# Fitting a nanobody to a Fibrobacter acyl-ACP thioesterase

This site on the acyl-ACP thioesterase from an unclassified Fibrobacter posed a mixed chemical problem. Hydrophobic strand side chains lay beside loops offering lysines, amides and backbone polar groups, so a nanobody had to cover greasy surface while satisfying its polar edges. All structures and binding outcomes here were computed, and none came from an assay.

Target sequence: MEQGITTKDFEIRFSDCDHHSRLKLSNLFLFMEETAIADAEANGFGLWKMMKAGYTTVITRIKIRILHQPVWGEKISISTWAKDFYKDKVVLKDYSIVDSQGHSIAQATSSWLLVNMKTGKSENPANSPYPIPLFAGKNALPEMMDILSPEIEPRVLRTEQAHYSDLDMNNHVNHCRYVDWVMDSLDADEVKSRRIRSIQMNFISQVPLGGNVAIVRFKNTNHHAYIFGMNEDDMQAAQTAGGLLATGNAQPPRCHFQARIGFAD

Starting nanobody: QVQLVETGGGLVQAGGSLRLSCATSGFLNSLNVVGWYRQAPGKERELVASILNVLAIYYADSVKGRFTISRDNAKNTISLEMNSLKPDDTAVYYCNINHIEDDSKTNWGQGTQVTVSS

Predicted structure:
Amino acid sequence: MEQGITTKDFEIRFSDCDHHSRLKLSNLFLFMEETAIADAEANGFGLWKMMKAGYTTVITRIKIRILHQPVWGEKISISTWAKDFYKDKVVLKDYSIVDSQGHSIAQATSSWLLVNMKTGKSENPANSPYPIPLFAGKNALPEMMDILSPEIEPRVLRTEQAHYSDLDMNNHVNHCRYVDWVMDSLDADEVKSRRIRSIQMNFISQVPLGGNVAIVRFKNTNHHAYIFGMNEDDMQAAQTAGGLLATGNAQPPRCHFQARIGFAD
Amino acid sequence: QVQLVETGGGLVQAGGSLRLSCATSGFLNSLNVVGWYRQAPGKERELVASILNVLAIYYADSVKGRFTISRDNAKNTISLEMNSLKPDDTAVYYCNINHIEDDSKTNWGQGTQVTVSS
Repeated sequence: MEQGITTKDFEIRFSDCDHHSRLKLSNLFLFMEETAIADAEANGFGLWKMMKAGYTTVITRIKIRILHQPVWGEKISISTWAKDFYKDKVVLKDYSIVDSQGHSIAQATSSWLLVNMKTGKSENPANSPYPIPLFAGKNALPEMMDILSPEIEPRVLRTEQAHYSDLDMNNHVNHCRYVDWVMDSLDADEVKSRRIRSIQMNFISQVPLGGNVAIVRFKNTNHHAYIFGMNEDDMQAAQTAGGLLATGNAQPPRCHFQARIGFAD
Repeated sequence: QVQLVETGGGLVQAGGSLRLSCATSGFLNSLNVVGWYRQAPGKERELVASILNVLAIYYADSVKGRFTISRDNAKNTISLEMNSLKPDDTAVYYCNINHIEDDSKTNWGQGTQVTVSS
């Protein structure tokens, strides 16, 4: 088998859709995740093989640009490949999403760390025990995924608690579940009338069963919404000590995820 | 600084069992690889087991099938269940926390002695 670009086909099922018959964006992220897993298996660096060698991978960031949100009954194809070993540390993996006629639906990029379990540290991807095929110069989304630092006053919208159905095989809240929490934080007009052009997710720390997450929204700039998930207990401790951003040497509240939604219009 | 405190060491006969525990003063999260190392007299420190999550667990060949590592992020604890102990398992056992994005955040406990009599 020639090591190459992996493509998976998906039919948008009734159960994948929101109440507007559109593919839930959390499920689009799940389809990308399944495609990345299939790519690793097909190219000989799959989960089990890597774990036996004492290695694993962790996704840290993902950004998608959406041209068309698929609807119930559509068929889509997702292709993925590693485009760069950024700074000899980060695997950048891109995604191309097309309809049944080959028209572009979305493009994405993601960042991953290769973890050496014997040292507990990240590893240069070029030193992987099984080669990770590199398709240098093949970009689906050439944009950078920076840490998000909005300077605008935050507001706590609500607290989410992690329940059984939120967990995945890692016994922590599934990263794609954060996208549901982010979508739940948008106003009715934003969900109904505005087109989502892009989503960036930064995954910073996982939420265990029973964990409480303060959903914090920063005031919109022109076309962006910033929504962070913060540890609720840490937020309350910081509030007691004099405010969300007030303490210099105090331990800052844990951030679980950062999200930026880009709207068209 | 994060502090690590190991407990549960002691003297046990060959074939016996011990459970080591490590309490941490800092938070454990999905970017921490936590592990147990051991150092026998006159030998270098060696990895016994490490865990990132339930799907990413590594065991040294010498302990595979006999030892089980686990972590409880809510309680900030790391455990090592040791069964079918052998005299060759005699060592000081150290708890370790690494951060996969920041090499400077490596922390070690002071160690706990495990002695397995023949």

Numbering runs sequentially along each chain and follows no antibody scheme. Every swap was made in the nanobody, on the best design up to that point, called the parent.

## S30M

For S30M, predicted binding held steady. In CDR1, serine had touched target Q206, and methionine extended across target F203, I204 and S205 as well. Binder I100 meanwhile lost target V58. The broader coverage brought no clear benefit, and the parent stayed.

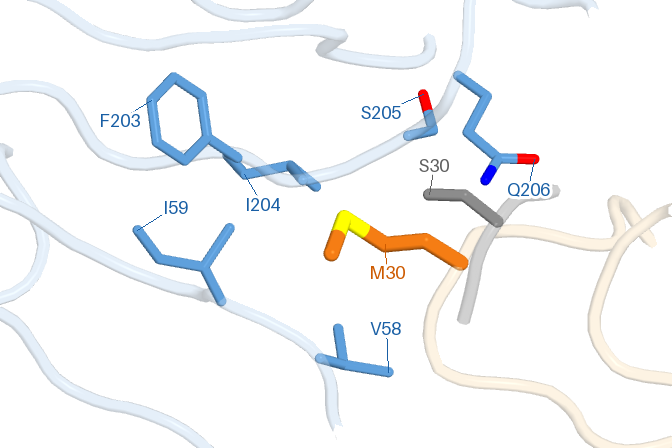
S30M near target F203 to Q206, with the old side chain gray, the new one orange and target residues blue. These views use one predicted model apiece and draw its polar contacts as dashes; the discussion ignores those that don't recur across predictions.

## N98Q + T106I

N98Q + T106I was a predicted downgrade. In CDR3, glutamine kept asparagine's hydrogen bond to the target T119 backbone but lost target G120, while isoleucine settled against target K121, which threonine had only grazed. Framework Y37 also lost its bond to the target K118 backbone. Neither swap could be blamed alone, and both were dropped.

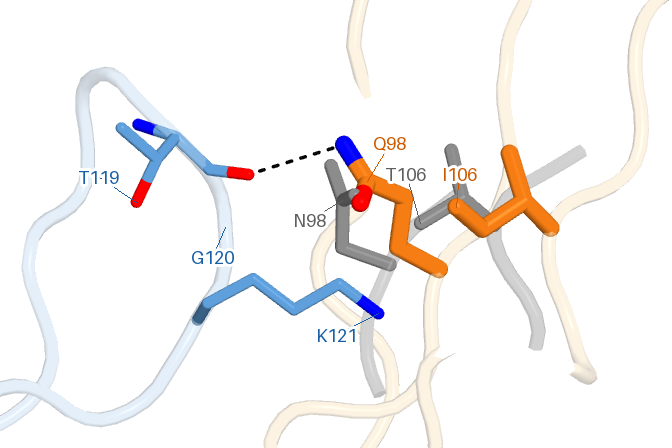
N98Q + T106I beside target T119, G120 and K121.

## F27E

Relative to the parent, F27E raised predicted affinity. The CDR1 phenylalanine had rested on target D234, Q251 and R254; glutamate kept only R254, forming a salt bridge. The charges were complementary, but binder L31 also gained target I204, so the bridge was not necessarily the cause. F27E was carried forward.

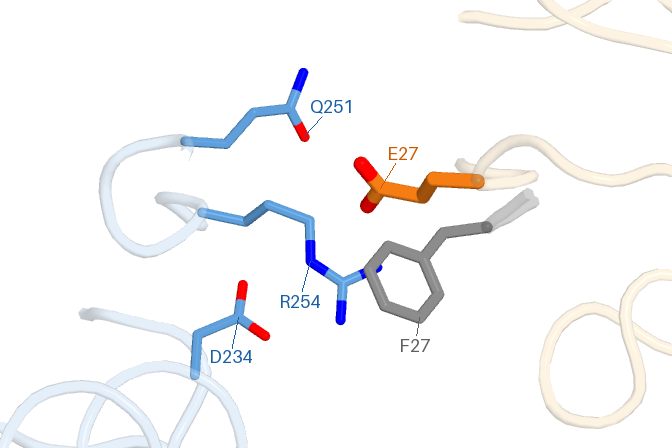
F27E near target D234, Q251 and R254.

## S30G + D103N

The S30G + D103N variant was modelled to bind more tightly than the parent. Glycine gave up serine's hydrogen bond to the target Q206 backbone. In CDR3, aspartate had made little contact, whereas asparagine lay against target K121 and hydrogen-bonded to target S122, including its backbone. An amide can donate hydrogen bonds that a carboxylate cannot, which may have helped, although glycine's share was unknown. Both swaps were kept.

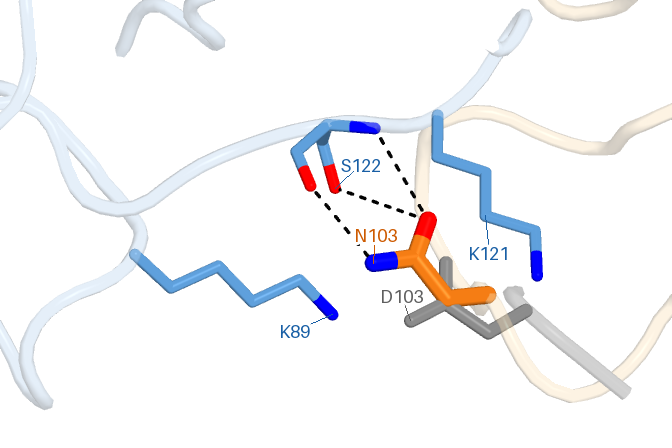
D103N with target K89, K121 and S122.

## I100P + N103H

For I100P + N103H, predicted binding was much lower. Isoleucine in CDR3 had covered target V58, L113 and V115; of these, proline reached only V115, though backbone bonding to target S122 persisted. Histidine reproduced asparagine's contacts. Reduced hydrophobic coverage and proline's rigidity were plausible causes, but the pair did not isolate them. The parent stayed.

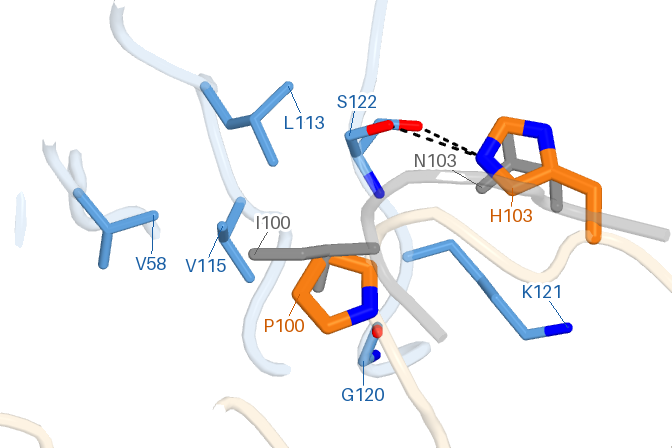
I100P + N103H among target V58, L113, V115, K121 and S122.

## L52V

L52V counted as a downgrade in the predictions. Both residues touched target M117 from CDR2, but with valine, binder A56 lost that methionine and Y37 lost its bond to the target K118 backbone. The shorter, beta-branched side chain may have seated the nanobody less well around this loop. Leucine was retained.

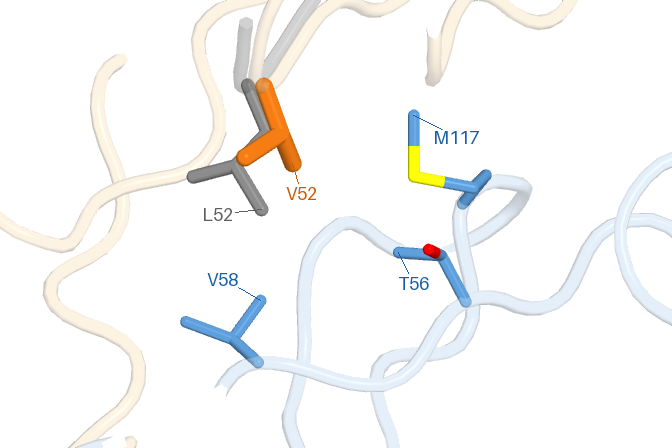
L52V beside target T56, V58 and M117.

## N98Y

Against the parent, N98Y lowered predicted affinity. Tyrosine lay on target G120 and K121 but gave up asparagine's bond to the target T119 backbone, and binder Y37 lost its backbone partners at target K118 and T119. Since the glutamine variant also disturbed Y37, larger residues here may have displaced the neighbouring polar contacts. Asparagine stayed.

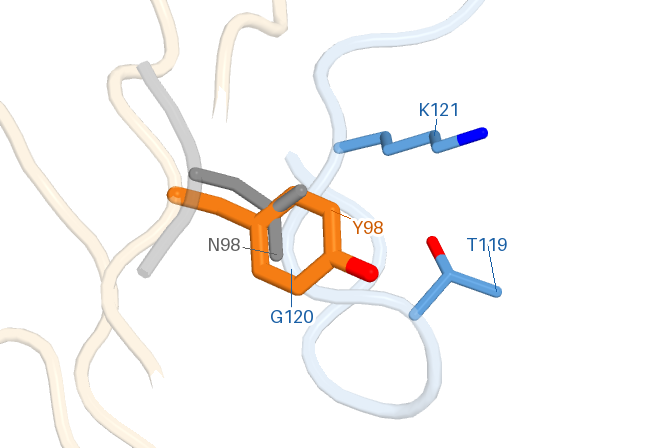
N98Y against target T119, G120 and K121.

## I100E

The I100E variant was predicted to bind far less tightly than the parent. No reliable pose emerged, so its contacts could not be read. Isoleucine had faced target V58, L113 and V115, where a carboxylate would probably shed water without finding a compensating partner. The swap was discarded.

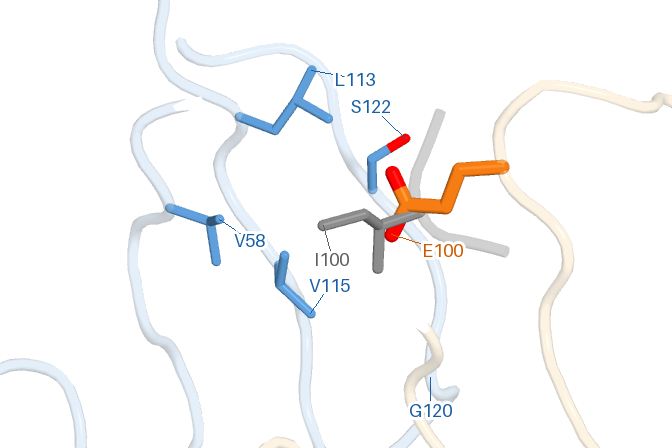
I100E laid onto the parent's pose, near target V58, L113 and V115.

## G30A + L55I

For G30A + L55I, computed binding was lower. Alanine pressed on target S205 and Q206, which glycine had only brushed. In CDR2, isoleucine kept leucine's contacts with target W48, M169 and N170 and added target L47. These gains did not explain the decline, and neither swap was kept.

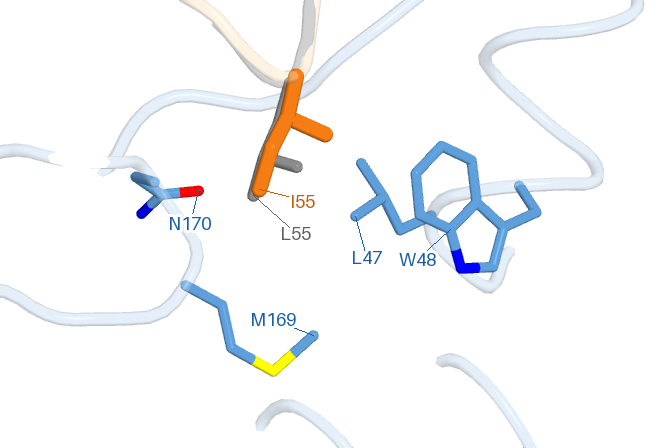
L55I among target L47, W48, M169 and N170.

## G30Q + I100L

G30Q + I100L came out neutral for predicted binding. Unlike glycine, glutamine hydrogen-bonded to target H175 and the backbones of target I59, F203 and I204. Leucine kept target V115 but traded V58 and L113 for K121 and S122. Gains at one position may have offset losses at the other, though neither was tested alone. The parent stayed.

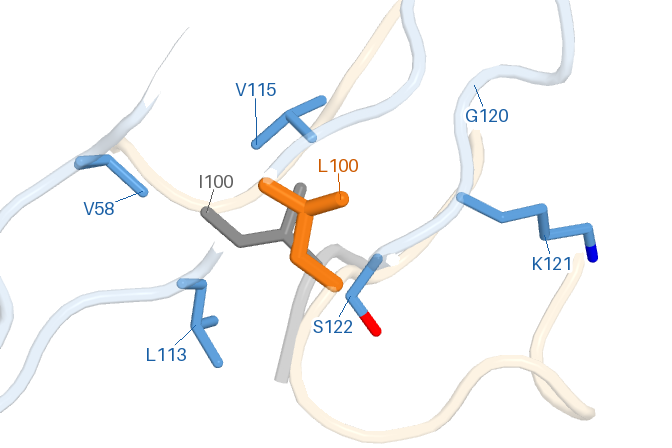
I100L near target V58, L113, V115, K121 and S122.

## L31F + N103D

With the parent as baseline, L31F + N103D sharply lowered predicted affinity. In CDR1, leucine had touched target I204, and phenylalanine added target V58, F203 and S205. Aspartate formed a salt bridge with target K121 but lost asparagine's bonds to target S122. Either crowding by the ring or those missing bonds could have been responsible. Both swaps were dropped.

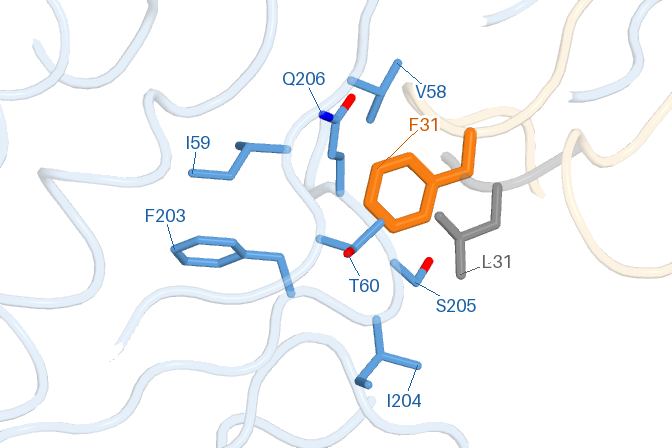
L31F beside target V58, F203, I204 and S205.

## E27F

The E27F variant was expected to bind more tightly than the parent. Glutamate had by then been touching target R254 without a salt bridge, and the restored phenylalanine made no persistent contact. The contacts did not explain the gain. Since opposite swaps each helped in different parents, the preference here apparently depended on the rest of the design. E27F was carried forward.

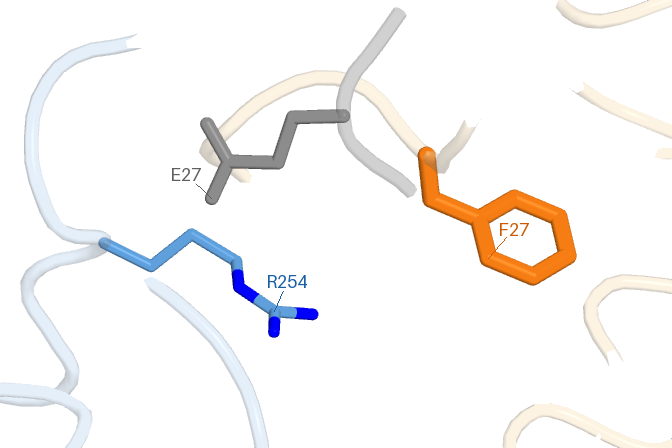
E27F near target R254.

## V54A + I100V

For V54A + I100V, predicted binding was higher. In CDR2, alanine lost valine's contact with target N171 but kept N170, adding a backbone-to-backbone hydrogen bond there. V100 retained target L113, V115 and the S122 bond, while binder L31 took over target V58. Smaller side chains may have allowed a closer fit, though the credit could not be divided. Both swaps entered the parent.

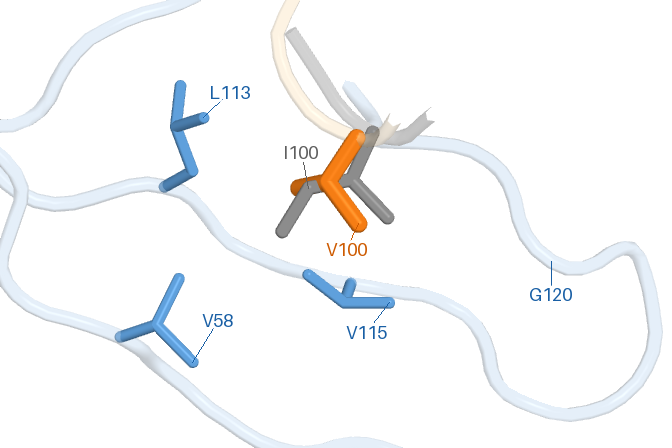
I100V with target V58, L113 and V115.

## N103H

N103H was a neutral swap in the predictions. Histidine, also able to donate hydrogen bonds, preserved asparagine's contacts with target K121 and S122. This tolerance pointed to proline as the main problem in I100P + N103H, although the parents differed. Asparagine was retained.

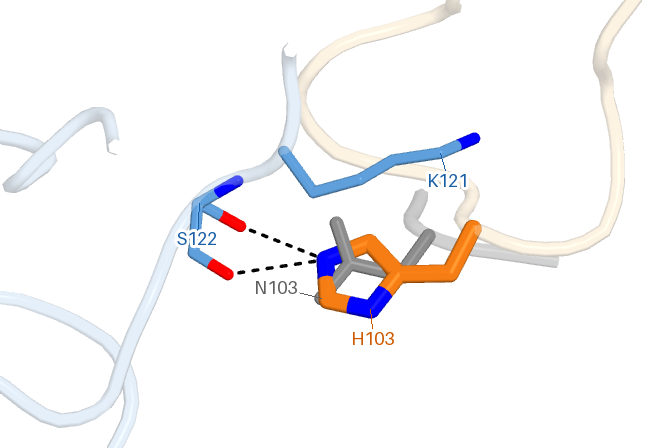
N103H beside target K121 and S122.

## Y58F

Compared with the parent, Y58F left predicted affinity about level. The CDR2 ring stayed on target G54, M117 and K118, losing only target M51. The hydroxyl therefore seemed to add little. Tyrosine stayed.

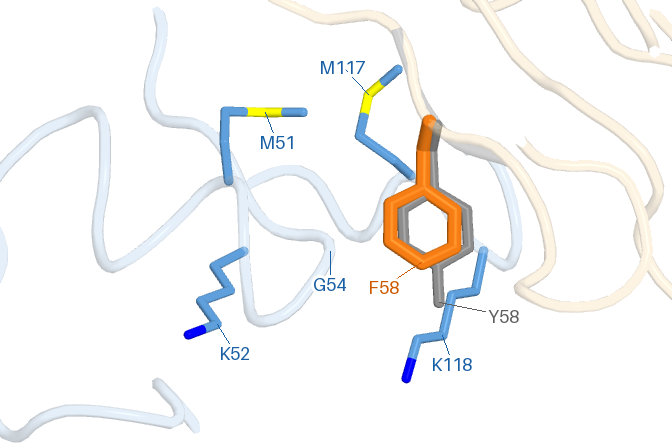
Y58F among target M51, G54, M117 and K118.

## The resulting design and what the site wanted

The best design carried S30G + V54A + I100V + D103N, with position 27 back at phenylalanine. It had a confidently modelled interface and was predicted to bind far better than the starting nanobody.

Final nanobody: QVQLVETGGGLVQAGGSLRLSCATSGFLNGLNVVGWYRQAPGKERELVASILNALAIYYADSVKGRFTISRDNAKNTISLEMNSLKPDDTAVYYCNINHVEDNSKTNWGQGTQVTVSS

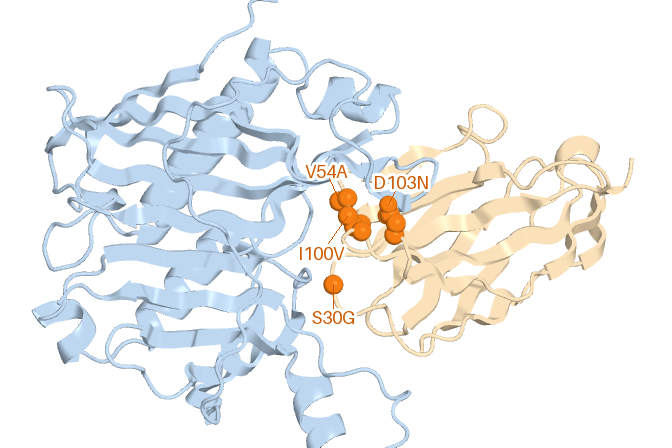
The whole final complex, with the target pale blue, the nanobody pale orange and side chains that differ from the start as orange spheres.

The predictions favored a compact aliphatic residue, valine or isoleucine, at binder position 100, against target L113 and V115. Around target M117 and K118, they favored keeping L52 and an aromatic ring at binder position 58. Nearby, binder Y37, S50 and N98 supplied hydrogen bonds to the backbone from target M117 to T119. At position 103, asparagine or histidine suited target K121 and S122.

The favored design also set A54 against target N170, L55 against target W48 and M169, and L31 against target V58, although swaps at these positions were only tested in pairs. Binder position 30 tolerated varied side chains, and position 27 showed no consistent preference.

The predictions argued most strongly against glutamate, and probably proline, at binder position 100, and also against enlarging N98 or shortening L52. Extra contacts and salt bridges were unreliable guides to predicted affinity, which tended to fall when the hydrophobic core or the backbone hydrogen bonds beside it were disturbed.